# Substitutions in a minibinder against a DUF2493 domain-containing protein

Target, a DUF2493 domain-containing protein from Hyphomicrobiales (possibly a single domain of it): MCGGRDYRDEARVSRVLDQLVMAMAESGEHLSCIIHGDAPGADTLANNWAKRRGIPIEKFPANWKRYGRGAGPRRNARMIAEGLPELAIAFPGGRGTADMVSKCHDAWVSVTEVPR

Starting binder, 74 residues: RLDRSFRTDGSMRVMIAEIPARSERQKQRVRARSDERVREAPALFGPGDLEAYLRPMEVRRRLAAAVDADAAAQ

Modelled complex:
């Protein structure tokens, strides 16, 4: 359970994303793309879900080699500025990412935080 | 002023993120700030842009309620 919860919580990720699709259908919307940072954990689980459901995927891997510890925040900014999401879903387990929620709010992107 | 436009064709792109776990109180504060942004939006957007911005908000509200209910059932 501990230590690998985000990587092992495939059922949770799938339920949340299925609930997202249901919420969209109830509102007359449809999911056109899953945008993720291509990291282990929630990104990989969401990627696998999207492949199973035939949902388009756009990946934004971090350039650790070029930017070191700044690669994550830069990648996150690119996901917003270039991916143009309408909505974000935040799974537990990230590090140093309170900034991500602020970035989303500044860009008028709604965030749903998933409890542990 | 807003430096992006929102889609009007019923399609939504959704970003996946990981963040540190938040308490229910912290999550409530984030939701309250999001509601404040909704109240601010009419002063910043034209009518079409406002409607396009509000579409994701309804989906977010439905999703958040479903996610919270699932967590409470655990």
């Amino acid at each position: 359970m501990c230590g690998g919860r985000d990587y092992r919580d495939e059922a949770r990720v799938s339920r949340v994303l299925d609930q997202l699709v249901m919420a969209m259908a109830e509102s007359g919307e449809h999911l056109s793309c899953i945008i993720h940072g291509d990291a282990p954990g929630a990104d990989t689980l969401a990627n696998n879900w999207a492949k199973r459901r035939g949902i388009p995927i756009e990946k934004f891997p971090a350039n650790w080699k070029r930017y070191g510890r700044g690669a994550g925040p830069r990648r996150n900014a690119r996901m917003i500025a270039e991916g143009l999401p309408e909505l974000a879903i935040a799974f537990p387990g990230g590090r140093g990412t309170a900034d991500m929620v602020s970035k989303c709010h500044d860009a008028w992107v709604s965030v749903t935080e998933v409890p542990r | 002023r807003l430096d992006r436009s929102f889609r009007t064709d019923g399609s939504m792109r959704v970003m996946i993120a990981e963040i540190p776990a938040r308490s229910e109180r912290q999550k409530q504060r984030v939701r309250a700030r999001s509601d404040e942004r909704v109240r601010e939006a009419p002063a910043l957007f034209g009518p079409g842009d406002l409607e396009a911005y509000l579409r994701p908000m309804e989906v977010r509200r439905r999703l958040a309620a479903a996610v919270d209910a699932d967590a409470a059932a655990q």

At the site, a binder strand (positions 11 to 19) runs between two target strands, hydrogen bonding to the backbone of C33 and I35 on one side and L87, I89 and F91 on the other. The binder's first helix and nearby loops face target H105 and W108, while its second helix lies along target R12 to S27. All structures and outcomes here are computational predictions, assessed at the interface, and none is a measurement.

Each trial makes one substitution in the incumbent, the best binder so far, and is compared with it. A substitution is carried forward only if it ranks better.

## The binder strand and N-terminal loop

Trial 1 changes S to H at position 11, where the serine rests against target H30 at the start of the strand. Computed binding is essentially unchanged. The histidine contacts target S32 instead, and binder R7 loses its salt bridge to target E86, which suggests that neither original contact is critical.

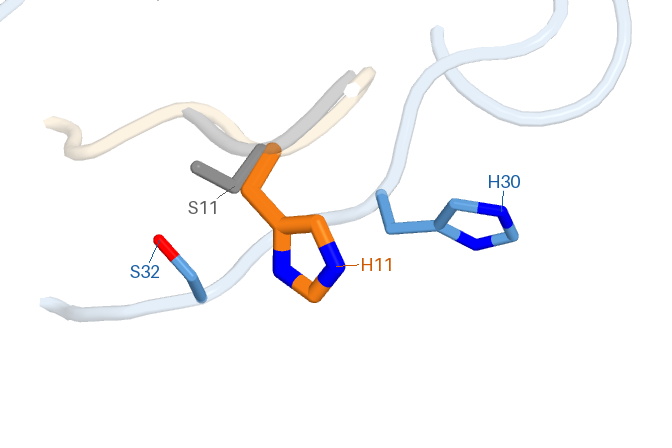
S to H at position 11 beside target H30 and S32, with the old side chain gray, the new one orange and target residues blue. Each close-up shows one of several predicted models, with close polar atoms joined by dashes; the text goes by what most predictions agree on, which may be fewer bonds.

Trial 2 changes I to H at position 16, a strand residue nestled among target I34, H36, A42, A46 and F91. The substitution is predicted to impair binding. Histidine hydrogen bonds to target D43 but gives up I34 and H36. Binder A17 also loses contact with target A90, binder E18 its hydrogen bond to target A42, and binder D70 its salt bridge to target R12. A polar ring probably fits this largely nonpolar pocket less well than a branched aliphatic chain.

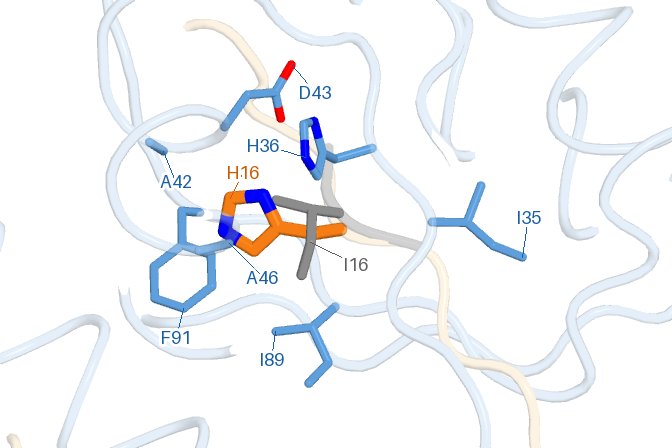
I to H at position 16, with target H36, A42, D43, A46 and F91.

In trial 3, M to N at position 12 replaces a strand side chain touching target M24, E29 and E86. The variant scores level with the incumbent. Asparagine keeps the backbone pairing and the M24 contact, and its new hydrogen bonds to target E29 and the H30 backbone may offset the lost packing.

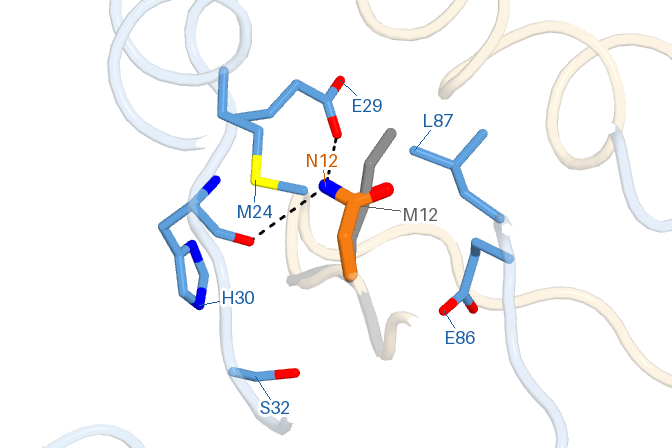
M to N at position 12, with target M24, E29, H30 and E86.

Trial 4 makes I to L at position 19, where the end of the strand meets target A90 and E113. The ranking hardly moves. Leucine retains both partners and reaches target V101, while binder P20 leaves target T97. The two isomers appear to serve about equally well.

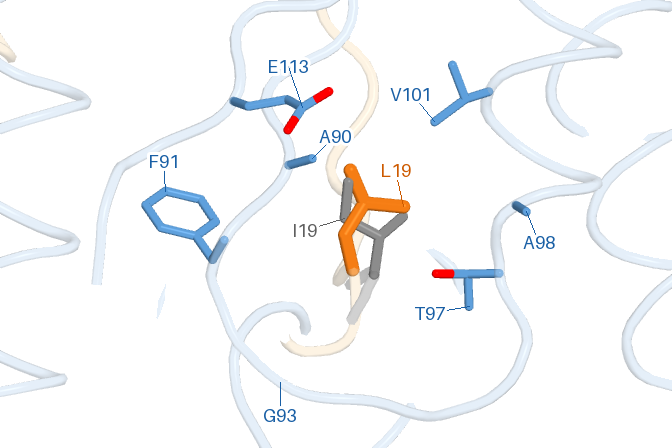
I to L at position 19, with target A90, V101 and E113.

Trial 5 changes L to F at position 2, a loop residue lying against target W108. No appreciable change in binding is predicted. Phenylalanine meets the same tryptophan, and binder R37 gains a salt bridge to target D106. An aromatic ring seems to offer little over leucine so near the chain end.

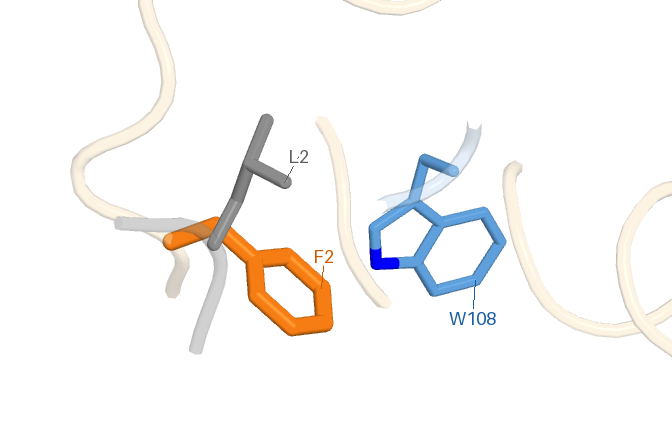
L to F at position 2, with target W108.

## The helical faces

Trial 6 makes R to L at position 62 in the second helix. The arginine contacts target A23, forms a salt bridge with E26 and hydrogen bonds to S27. Computed binding holds steady. Leucine still touches A23 and E26 but makes neither polar interaction, so these probably contribute little net benefit, as is common where water competes for charged groups.

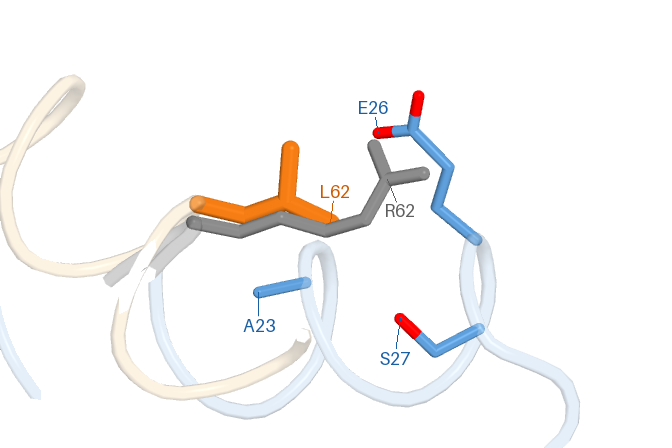
R to L at position 62, with target A23, E26 and S27.

In trial 7, R to S at position 60 shortens a side chain of the same helix that leans on target S110. The variant ranks alongside the incumbent. Serine hydrogen bonds to target T112, while binder R4 and R7 lose their hydrogen bonds to the backbone of target L84. The gains and losses may cancel.

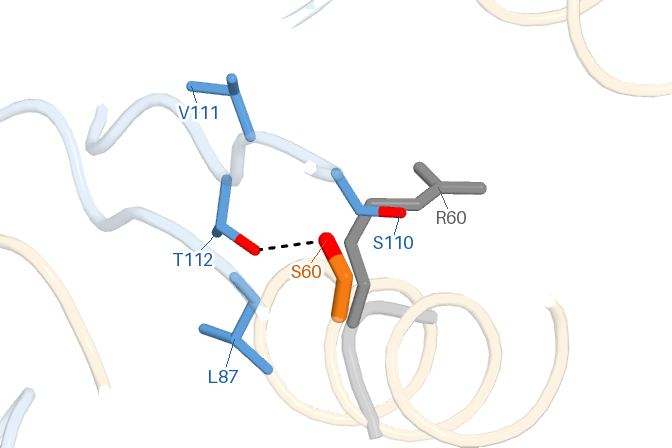
R to S at position 60, with target S110, V111 and T112.

Trial 8 changes A to G at position 41, a first-helix residue that only grazes target W108. The variant scores below the incumbent. Glycine is just as marginal to W108, so local contacts do not explain the result, although binder D70 again loses its distant salt bridge to target R12. One possibility is that flexible glycine destabilizes the helix.

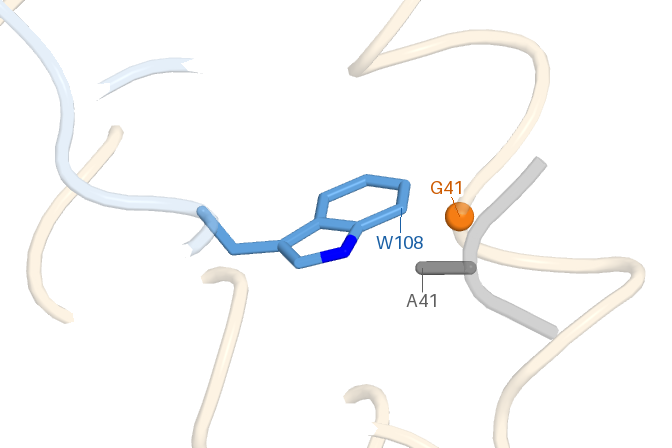
A to G at position 41, with target W108.

## The strand region and the rim near target W108

Trial 9 makes G to Y at position 10, in the loop before the strand, where the backbone hydrogen bonds to target H30. Predicted binding stays much the same. Tyrosine preserves those bonds and adds no side-chain contact, suggesting that this position works through its backbone. Binder L2 loses target W108, and binder R4 its hydrogen bonds to target L84 and P85, without evident cost.

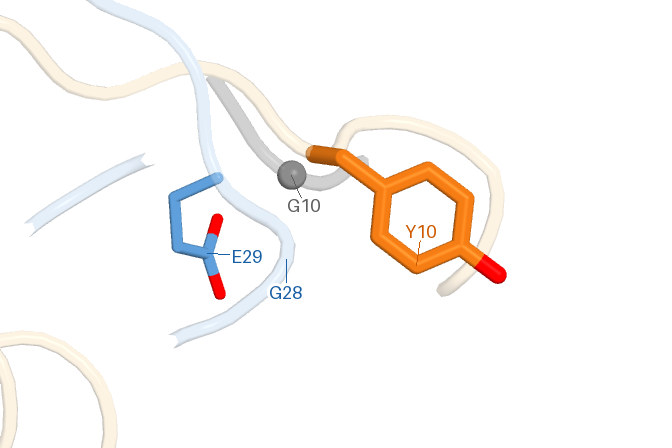
G to Y at position 10, with target G28 and E29.

Trial 10 changes A to L at position 17, whose methyl group points from the strand toward target A90 and M100. It scores on a par with the incumbent. Leucine adds target A88 and keeps the backbone pairing with I89 and F91. There appears to be room for a larger nonpolar group, but little reward for it.

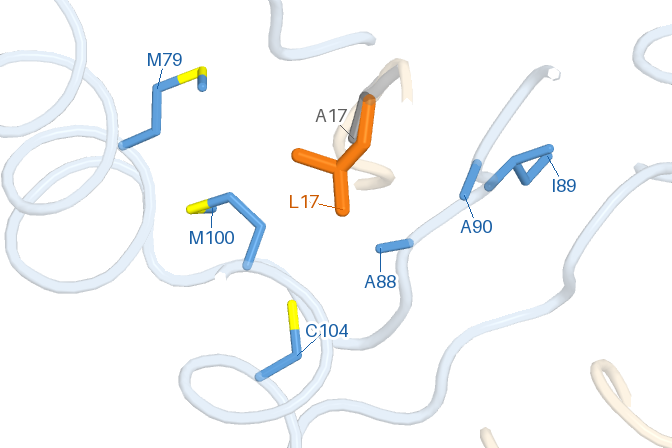
A to L at position 17, with target A88, A90 and M100.

In trial 11, E to M at position 40 removes a first-helix charge at the fringe of target W108. Computed binding neither rises nor falls appreciably. Methionine also only brushes the tryptophan, probably too lightly for its hydrophobicity to count.

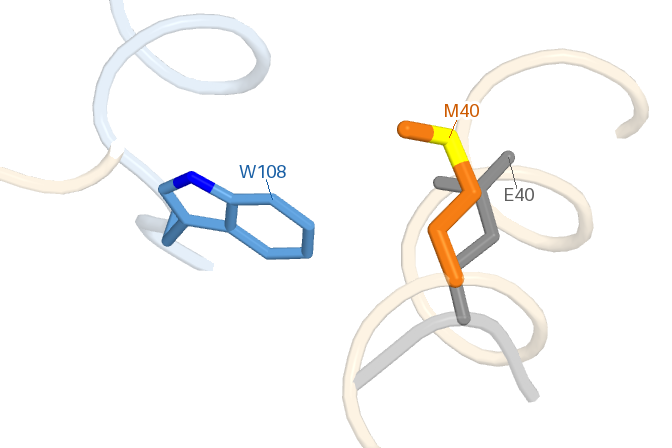
E to M at position 40, with target W108.

Trial 12 makes V to M at position 14, a strand residue surrounded by target L20, L31, L87 and I89. The two designs rank about equally. Methionine exchanges L31 for target I34 and A88, with backbone pairing intact. This hydrophobic pocket seems to accept either shape.

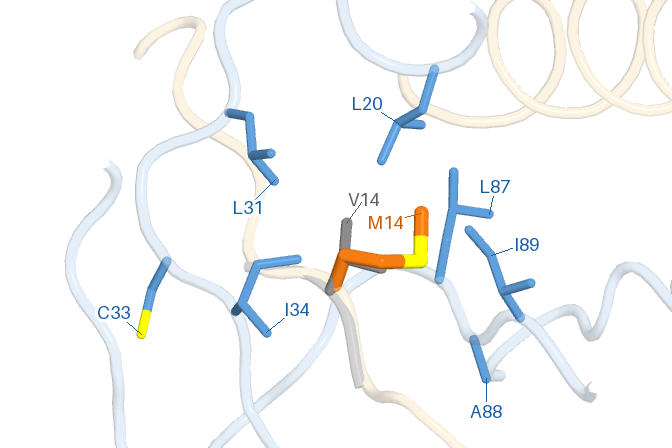
V to M at position 14, with target L20, L31, I34, L87, A88 and I89.

## Contacts around target L87 and T112

Trial 13 changes P to I at position 56, where the second helix touches target E86. Computed binding goes up, and this variant becomes the incumbent. Isoleucine keeps E86 and extends to target L87, although binder F6 loses target W108 and binder R4 its hydrogen bond to target L84. The added nonpolar contact is a likely cause. Replacing proline also supplies a backbone NH and may ease the helix geometry, and the trial cannot separate these effects.

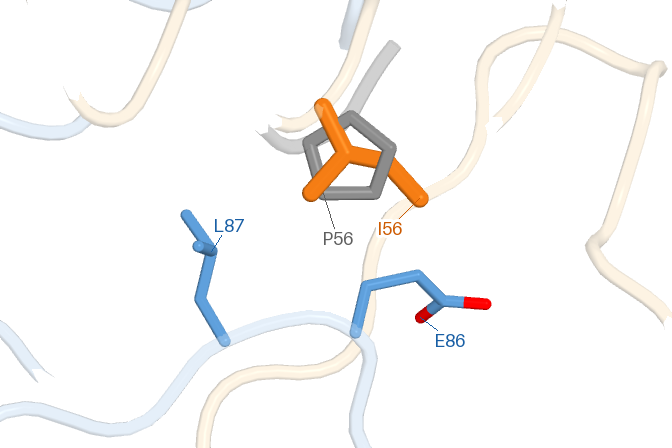
P to I at position 56, with target E86 and L87.

With binder I56 in place, trial 14 makes A to D at position 64, a second-helix residue that scarcely reaches target T112. The predicted effect on binding is neutral. Aspartate hydrogen bonds to T112, but the cost of partly stripping water from a carboxylate may absorb the gain.

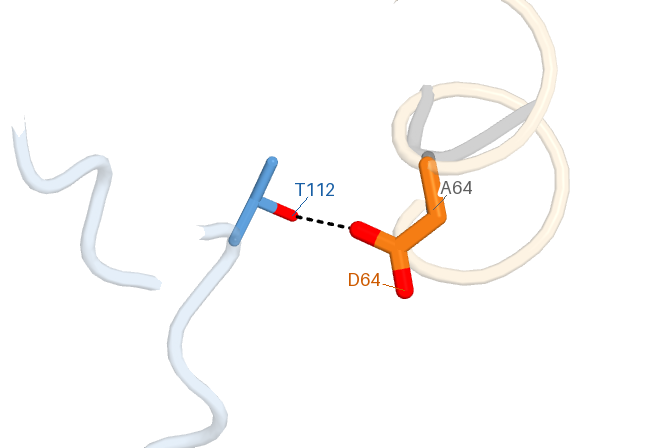
A to D at position 64, with target T112.

Trial 15 changes M to L at position 15, a strand residue enclosed by target I35, M79, I80, P85, A88 and M100. The variant roughly ties with the incumbent. Leucine no longer reaches I35 or I80 but holds the rest, apparently enough hydrophobic contact for this pocket.

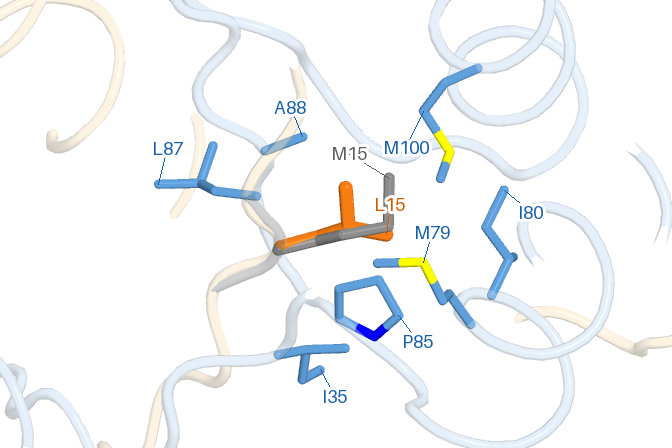
M to L at position 15, with target I35, M79, I80, P85, A88 and M100.

## Helix contacts near target E113 and S27

In trial 16, V to R at position 30 replaces a first-helix side chain resting on target V101. The ranking is effectively unaltered. Arginine only skims target V101 and E113, while binder R22 and R33 lose packing against target E113 and H105, respectively. The contacts do not explain why these losses are tolerated.

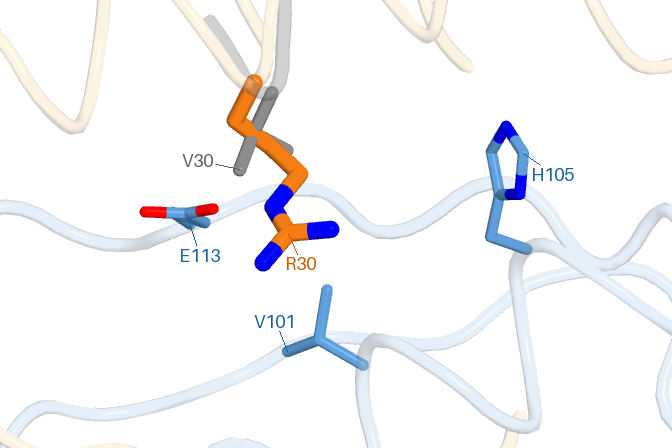
V to R at position 30, with target V101, H105 and E113.

Trial 17 makes E to K at position 58, reversing a second-helix charge in slight contact with target S27. Computed binding remains about where it was. Lysine is equally peripheral, which probably makes the sign of the charge unimportant. Elsewhere, binder R33 gains a hydrogen bond to target H105.

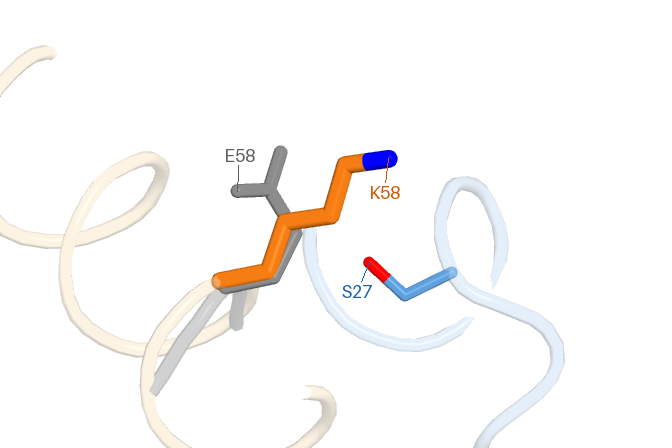
E to K at position 58, with target S27.

Trial 18 changes K to R at position 27, a first-helix residue that just reaches target E113. The variant scores above the incumbent and replaces it. Arginine lies against target E113 and P115. Binder V30 gains contact with target E113, binder S34 hydrogen bonds to target S110, and binder M15 trades target I35 for C104. Since the charge is unchanged and no new salt bridge appears, the broad guanidinium group may help by seating the helix more closely.

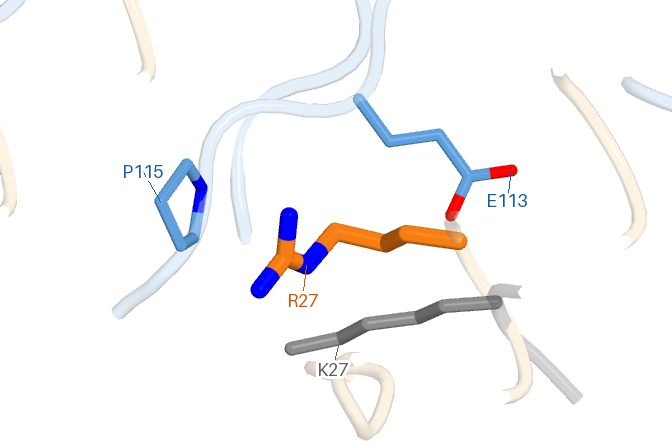
K to R at position 27, with target E113 and P115.

## The whole interface

The best design combines P to I at position 56 with K to R at position 27. It ranks far better than the starting binder, and its interface is predicted with confidence.

Final binder: RLDRSFRTDGSMRVMIAEIPARSERQRQRVRARSDERVREAPALFGPGDLEAYLRIMEVRRRLAAAVDADAAAQ

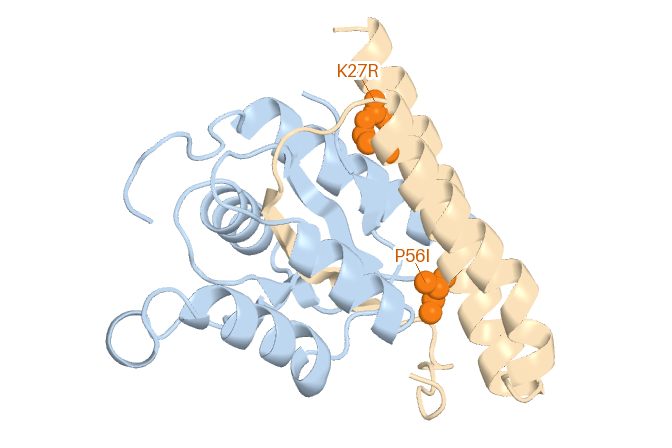
The final complex, with the target pale blue, the binder pale orange and the substituted side chains R27 and I56 as orange spheres.

The predictions favor a binder strand paired with the target on both edges, with nonpolar side chains at binder positions 14 to 17 and 19. They accept V or M at 14, M or L at 15, A or L at 17 and I or L at 19, each tested singly, and prefer isoleucine to histidine at 16. Positions 10 to 12 tolerate quite different side chains while their backbone pairing persists.

On the helices, the predictions favor an aliphatic residue at position 56 that reaches target L87, and arginine at 27 against target E113 and P115. In the final model, binder V59, L63 and V67 extend the nonpolar face, and binder R37, L44, F45 and Y53 surround target W108, though none of these was varied. Binder D70 is also untested: both lower-ranking variants lose its salt bridge to target R12, which is suggestive but does not establish a cause.

The predictions disfavor histidine in the pocket at position 16, glycine at helical position 41 and, relative to isoleucine, proline at 56. Adding a hydrogen bond at 64 or altering charge at 40, 58, 60 or 62 brings no clear computed benefit.